Substitutions in a minibinder against a GFO/IDH/MocA-like oxidoreductase

The target is a GFO/IDH/MocA-like oxidoreductase domain-containing protein from Actinomycetota.

Target sequence: MNRAQGHAVFAYNNTDPQNIRNIAELGGGALMDIGCYPINVARMMFDAEPSDVHASIRRHPDFGTDVLTSAILDFDGRHATLTCSTQLEPDQRVHLLGTEGRLLVEIPFNIPPDQPTRILHTAGGTPPTAPRTEVIEVPAANQYRIQGELFSRAIRDGSPVPTPPDDALANMSVIERIFAIGDR

Starting binder sequence: SRRRRIHYYQYYEDDDGIYYSGLFVYKDEDGNWVVEYEYKYKNEDGDTVYAYAEWELKDNKFSEPKQELRV

Predicted complex (target, then binder):
Amino acid sequence: MNRAQGHAVFAYNNTDPQNIRNIAELGGGALMDIGCYPINVARMMFDAEPSDVHASIRRHPDFGTDVLTSAILDFDGRHATLTCSTQLEPDQRVHLLGTEGRLLVEIPFNIPPDQPTRILHTAGGTPPTAPRTEVIEVPAANQYRIQGELFSRAIRDGSPVPTPPDDALANMSVIERIFAIGDR
Amino acid sequence: SRRRRIHYYQYYEDDDGIYYSGLFVYKDEDGNWVVEYEYKYKNEDGDTVYAYAEWELKDNKFSEPKQELRV
């Protein structure tokens, strides 16, 4: 776990100029709309803020929003990489790679509330041509009810919300660093 | 500088409507950061619940949140 590396992809295909996801003034673009999720996962997995950031950005020639953003987040020598796009075949995944095995999360971000999902664990120490892979099925869960009730309970009790607002700002800080580097 | 709004946004639709969870981070007209959480969901009793909280960061301090809860 301490030496895990992470790789994430989140993409969909939307070319509609009237869709808010393609309007920069409304927070559109790959990184703002969907790249925020891989960034948050990386910060959670390493329980840290990245010490360095590298990025490459391709912008839509007409909309000005980023259509393809790839980044490397460096956590003191451990890497999380991400690619997000608004104009590719839809895909999502998180792949955690360690010295003792690897985990693939097939649907990490848009989890359906009414279907089970899968995590594939491939054990270390087996040949790549004959891997030992265990499928971990995650039962369907209504994420909207679960998230909403945790939040509503915090309001009713006068207690802090489950995800504090300073964490949201920390995530935004990484996004801004990616834009600053990638626009060079 | 322009106001920006981040959508960390998941939604689900059934015959009764659209349900979502959202997180929005942006600067207001005065350049202060704003953080908003917004949820709309169906509870175990089948009621639609709306929950909301908003903070503003001024001088490195978050305000008391503006909150709303409707069943």
């Amino acid at each position: 776990m301490n030496r895990a590396q992470g790789h994430a992809v989140f993409a969909y295909n939307n070319t509609d100029p009237q869709n808010i996801r393609n309007i920069a003034e409304l927070g559109g673009g790959a990184l703002m709309d969907i790249g925020c999720y891989p960034i948050n996962v990386a910060r959670m997995m390493f329980d840290a803020e990245p010490s360095d950031v590298h990025a490459s950005i391709r912008r839509h020639p007409d909309f000005g929003t980023d259509v393809l953003t790839s980044a490397i987040l460096d956590f003191d020598g451990r890497h999380a990489t991400l690619t997000c796009s608004t104009q590719l075949e839809p895909d999502q995944r998180v792949h955690l790679l360690g010295t003792e095995g690897r985990l693939l999360v097939e649907i990490p971000f848009n989890i359906p509330p009414d279907q089970p999902t899968r995590i594939l664990h491939t054990a270390g120490g087996t040949p790549p041509t004959a891997p030992r892979t265990e499928v971990i099925e995650v039962p369907a869960a209504n994420q909207y009810r679960i998230q909403g009730e945790l939040f509503s309970r915090a309001i009713r009790d006068g207690s802090p919300v489950p995800t504090p607002p300073d964490d949201a700002l920390a995530n935004m800080s990484v996004i801004e660093r990616i834009f600053a580097i990638g626009d060079r | 500088s322009r106001r920006r709004r981040i959508h960390y946004y998941q939604y689900y639709e059934d015959d009764d409507g659209i349900y979502y969870s959202g997180l929005f981070v942006y600067k207001d007209e005065d350049g202060n950061w704003v953080v908003e959480y917004e949820y709309k969901y169906k509870n175990e009793d089948g009621d639609t619940v709306y929950a909301y909280a908003e903070w503003e960061l001024k001088d490195n301090k978050f305000s008391e949140p503006k909150q709303e809860l409707r069943v």

All structures and binding outcomes described here are computational predictions, and none has been measured.

1. Y37L and Y41I replace two tyrosines on the binder's third strand. Binder Tyr37 rests on target Phe151 and hydrogen-bonds to the Thr163 backbone, while binder Tyr41 hydrogen-bonds to target Glu149, Ser152 and the Gly148 backbone. The pair seems to diminish predicted affinity greatly, and the starting design is kept. No reliable complex emerges. Losing the Tyr41 hydrogen bonds is a plausible cause, although neither substitution is isolated.

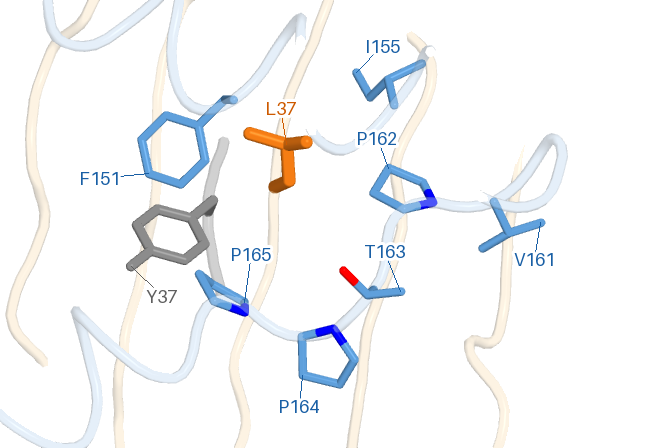
Y37L near target Phe151, Val161 and Thr163, with the old side chain gray, the new one orange and target residues blue. The close-ups each come from a single predicted structure, whose polar contacts are dashed; only those that persist from model to model count as bonds in the text.

2. Y39H changes a third-strand tyrosine that lies against target Gln147, Gly148 and Phe151. With Y39H, the binder is predicted to grip the target about as well as before, so the starting design stays. Histidine reaches the same residues, suggesting that a smaller ring suffices, although hydrogen bonds from binder Tyr8 to target Asn171 and binder Ser21 to target Gln147 disappear.

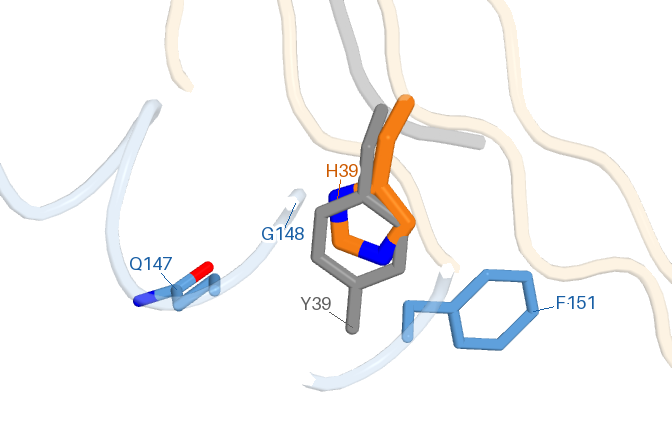
Y39H beside target Gln147, Gly148 and Phe151.

3. Y12Q alters first-strand Tyr12, which contacts target Pro113 and Tyr144, and Y41K replaces the ring lying along target Arg145, Gly148 and Glu149. The computed result is probably a large loss in affinity, and both are discarded. The binder cannot be placed with confidence, perhaps because flexible polar side chains replace aromatic packing at both sites.

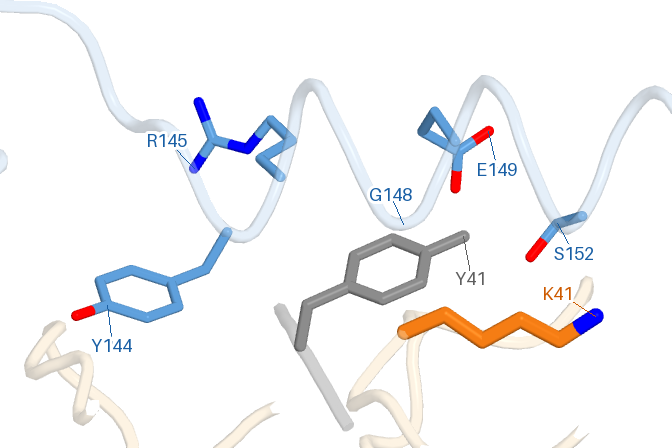
Y41K, overlaid on the earlier design's pose, near target Arg145, Glu149 and Ser152.

4. Y8F removes the hydroxyl of first-strand Tyr8, which touches target Cys36 and Tyr37 and hydrogen-bonds to Asn171. A51E changes a fourth-strand alanine facing target Phe151. When the binder is modified in this way, its predicted affinity falls sharply, and neither substitution is kept. There is no dependable pose, but a larger, charged side chain would plausibly fit poorly against target Phe151.

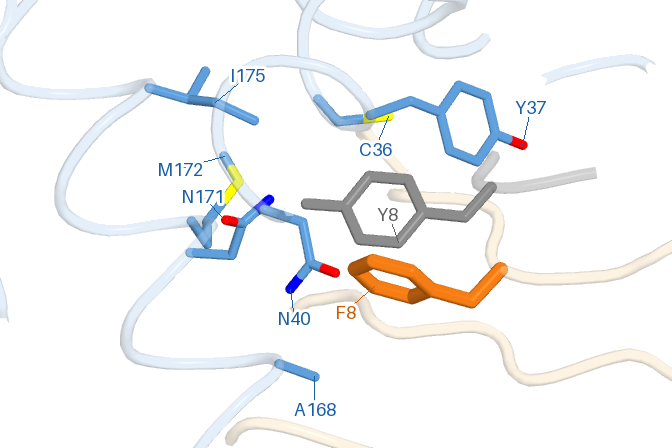
Y8F among target Cys36, Tyr37, Asn40 and Asn171.

5. V35K, Y39K and F62L are made together. On the third strand, Val35 contacts target Pro165, Ala168 and Leu169, and Tyr39 covers target Phe151. Loop residue Phe62 meets target Pro165, Asp166 and Leu169. For this binder, the combination severely hinders modelled binding and is dropped. The binding mode is unresolved, and burying lysines against largely nonpolar surface is a likely penalty.

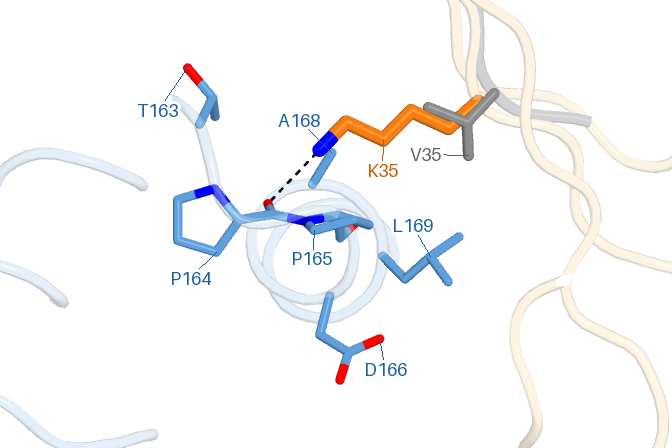
V35K near target Pro165, Ala168 and Leu169.

6. Y37M replaces the binder tyrosine that lies on target Phe151 and Thr163 and bonds to the latter's backbone. It seems to enhance predicted affinity greatly, giving the best design so far. Met37 gives up the hydrogen bond and settles against target Phe151 and Val161. Its flexible, nonpolar chain probably fits this hydrophobic patch better than the rigid ring.

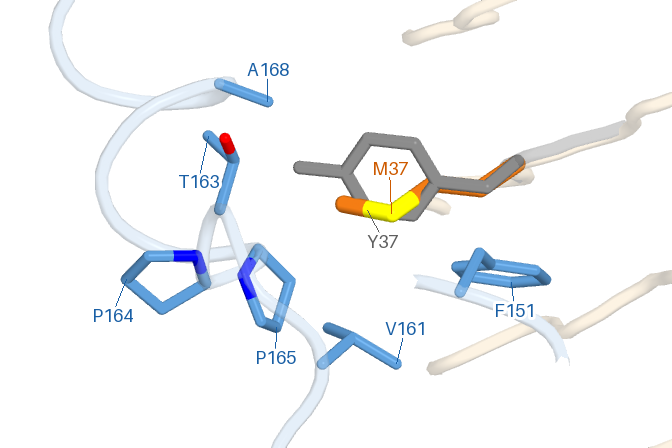
Y37M with target Phe151, Val161, Thr163 and Pro165.

7. A51V enlarges the fourth-strand alanine that touches target Phe151. With A51V, the binder is expected to grip the target far worse, so alanine stays. No convincing complex forms in the model. Because valine is also nonpolar, the result suggests a lack of room.

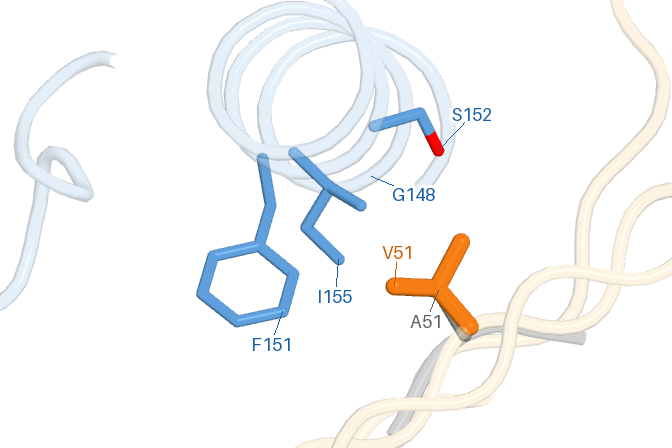
A51V near target Phe151, Ser152 and Ile155.

8. R5F changes a loop arginine contacting target Gly27 and Met32, Y12K removes a ring from target Tyr144, and Y41W replaces the tyrosine bonded to target Gly148, Glu149 and Ser152. The prediction points to a probable large loss in affinity, and the set is rejected. Binder Phe5 only grazes target Met32, and binder Lys12 has no stable partner. Trp41 still lies on the target helix but forms no hydrogen bonds, so aromatic bulk alone may be insufficient there.

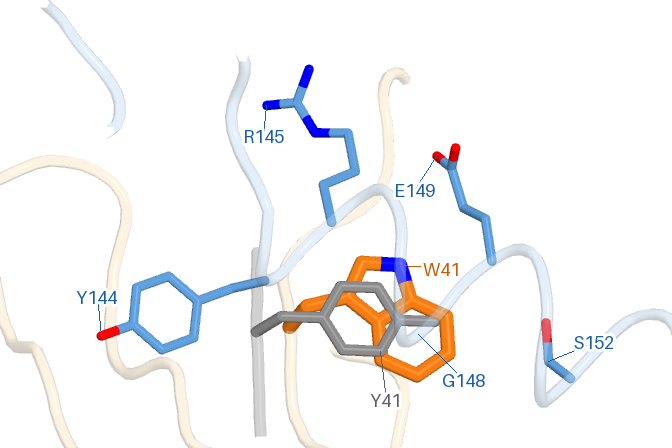
Y41W beside target Arg145, Gly148, Glu149 and Ser152.

9. I6A shortens a loop residue that skims target Met32 and nearby residues, V25I enlarges a second-strand contact with target Ala168 and Met172, and Y41I removes the tyrosine bonded to target Glu149 and Ser152. Through these substitutions, computed affinity falls steeply, and none is retained. The pose is uncertain. Loss of binder Tyr41 is again a suspect, though crowding at position 25 could contribute.

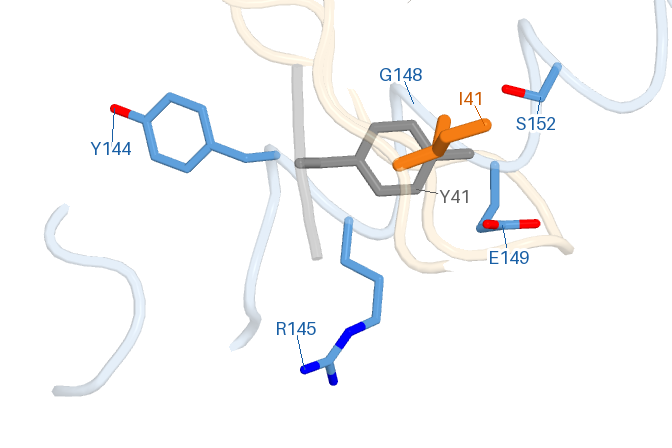
Y41I, overlaid on the earlier design's pose, near target Gly148, Glu149 and Ser152.

10. Y9W, L57F and Q67H affect the first, fourth and fifth strands. The binder's Tyr9 makes a backbone hydrogen bond to target Tyr37, its Leu57 touches target Leu169, and its Gln67 touches target Ile155. For this binder, the set is predicted to be binding-neutral and is not adopted. Each new residue keeps the old contact, as is reasonable for a backbone bond and for packing sites that may have room to spare.

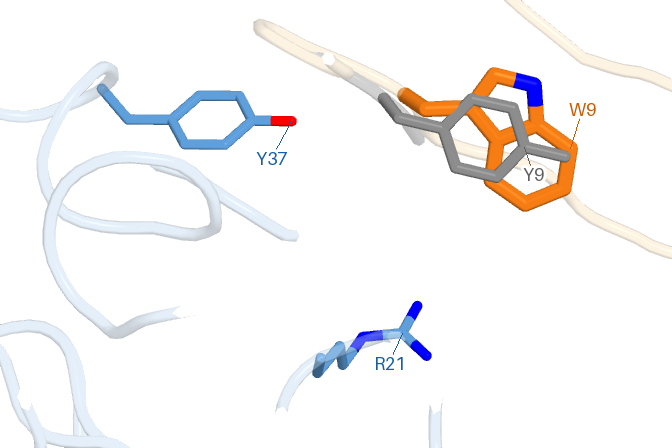
Y9W near target Arg21 and Tyr37.

11. Y39H, at the contact with target Gln147, Gly148 and Phe151, is combined with Q67A, which trims the glutamine beside target Ile155. The pair seems to enhance predicted affinity and joins Y37M in the best design so far. Both residues keep their partners, and binder Tyr19 now reaches target Tyr144, while some contacts elsewhere lapse. These shifts do not clearly explain the gain. Y39H was neutral in the starting design, but Q67A is not tested alone.

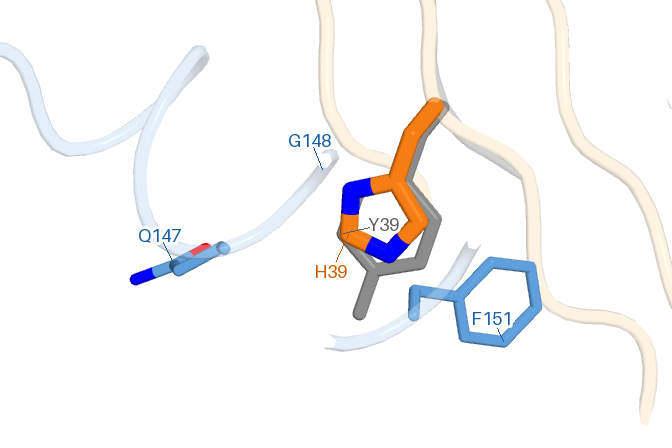
Y39H with target Gln147, Gly148 and Phe151.

12. Y8F, now alone, removes the hydroxyl from the tyrosine that bonds to target Asn171 and lies on target Cys36 and Tyr37. With Y8F, the modelled grip is about the same, and tyrosine is kept. Phe8 contacts target Cys36, Tyr37 and Asn40, so the ring probably matters more than the hydroxyl. This also makes A51E the likelier cause of the loss in variant 4.

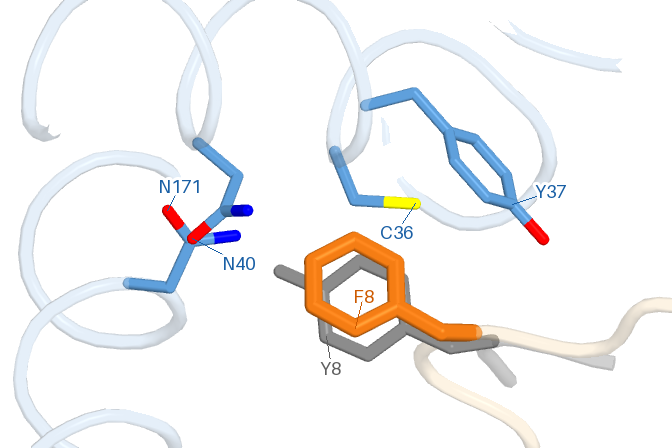
Y8F beside target Cys36, Tyr37, Asn40 and Asn171.

13. Y11W changes a first-strand residue that brushes target Tyr144, L23I alters a second-strand contact with target Ala168, and Y41M replaces the tyrosine bonded to target Gly148, Glu149 and Ser152. The computed result is probably a large loss in affinity, and all are discarded. Binder Trp11 and Met41 make no lasting contact, Ile23 makes little, and Tyr12 leaves target Pro113 and Tyr144. This side of the interface may loosen without binder Tyr41.

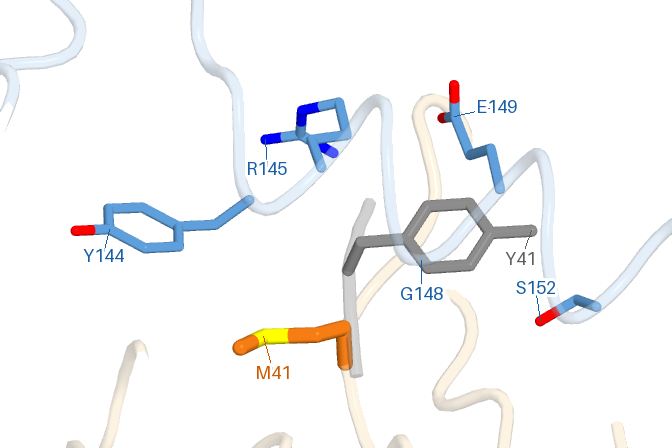
Y41M near target Tyr144, Arg145, Glu149 and Ser152.

14. I6P and H7L change residues at the entry to the first strand, both only lightly touching target Met32, and L23E replaces the leucine on target Ala168. With the binder so modified, predicted affinity rises, making this the best design so far. Binder Leu7 now sits on target Ala168, while binder Pro6 and Glu23 make only marginal contact. Binder Ser21 regains its hydrogen bond to target Gln147. Leu7 may take over the nonpolar role of Leu23, and proline may stiffen the loop, but their effects are not separated.

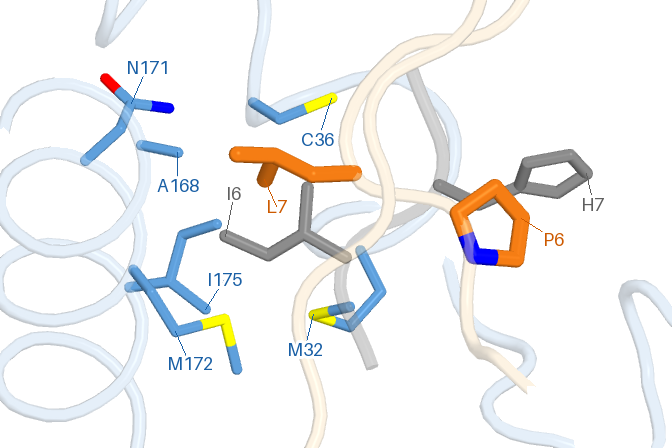
H7L and I6P near target Met32, Ala168 and Met172.

15. R5T shortens the loop arginine, which now just grazes target Gly27. For this binder, R5T strongly hinders predicted binding and is dropped. Thr5 tucks against target Met32, Cys36 and Met172, but binder Tyr8 loses target Cys36 and Asn40. Binder Arg3 gains a salt bridge to target Asp33 while approaching the like-charged Arg21. The rearranged loop apparently costs more than its new contacts return.

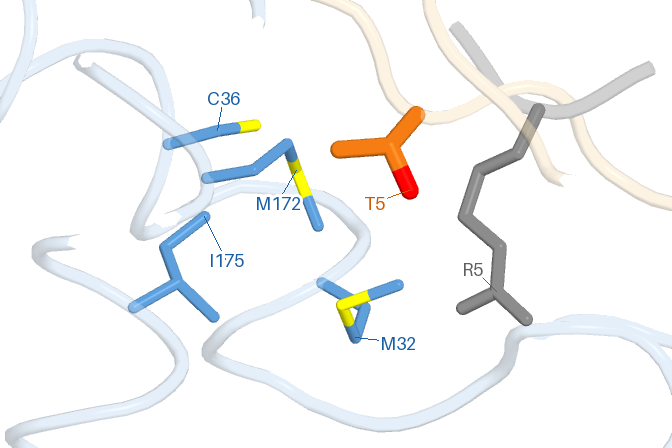
R5T, with the old binder overlaid on the new pose, near target Met32, Cys36 and Met172.

16. A67L enlarges the fifth-strand alanine facing target Ile155. It seems to leave predicted affinity intact, and alanine is retained. Leu67 touches the same residue, with small contact shifts elsewhere, suggesting that extra bulk is tolerated but adds little.

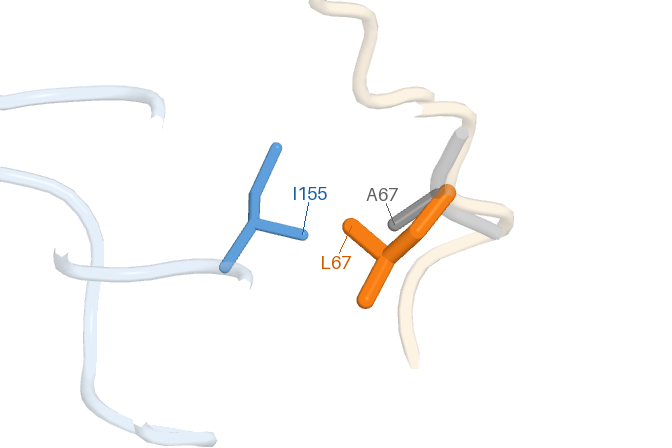
A67L beside target Ile155.

The best design overall is variant 14, carrying I6P, H7L, L23E, Y37M, Y39H and Q67A. It is predicted to bind far better than the starting design, with a confidently modelled interface.

Final binder sequence: SRRRRPLYYQYYEDDDGIYYSGEFVYKDEDGNWVVEMEHKYKNEDGDTVYAYAEWELKDNKFSEPKAELRV

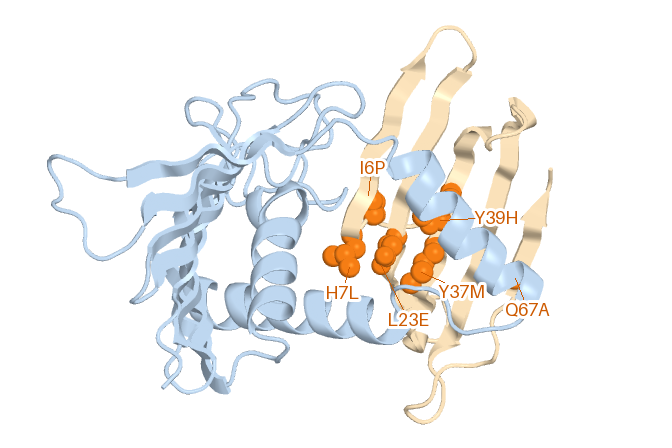
The final complex, with the target pale blue, the binder pale orange and side chains that differ from the start as orange spheres.

The predictions favor a binder sheet that covers the target's helices with closely fitted, mostly nonpolar side chains. Around target Phe151, they favor flexible methionine at binder position 37, small alanine at 51 and a histidine or tyrosine ring at 39. Binder Tyr41 appears to be the polar anchor, bonding to target Gly148, Glu149 and Ser152. Every variant replacing it fares far worse, although each carries other substitutions too.

Binder Leu7, Val25, Val35 and Phe62 cover the hydrophobic stretch from target Pro165 to Met172, and aromatic rings at binder positions 8 and 12 meet target Tyr37 and Tyr144, respectively. Binder positions 9, 57 and 67 appear tolerant. The predictions argue against enlarging Ala51 or replacing Arg5 despite its sparse contacts and, less certainly, against losing Tyr12 or placing lysine at positions 35 and 39.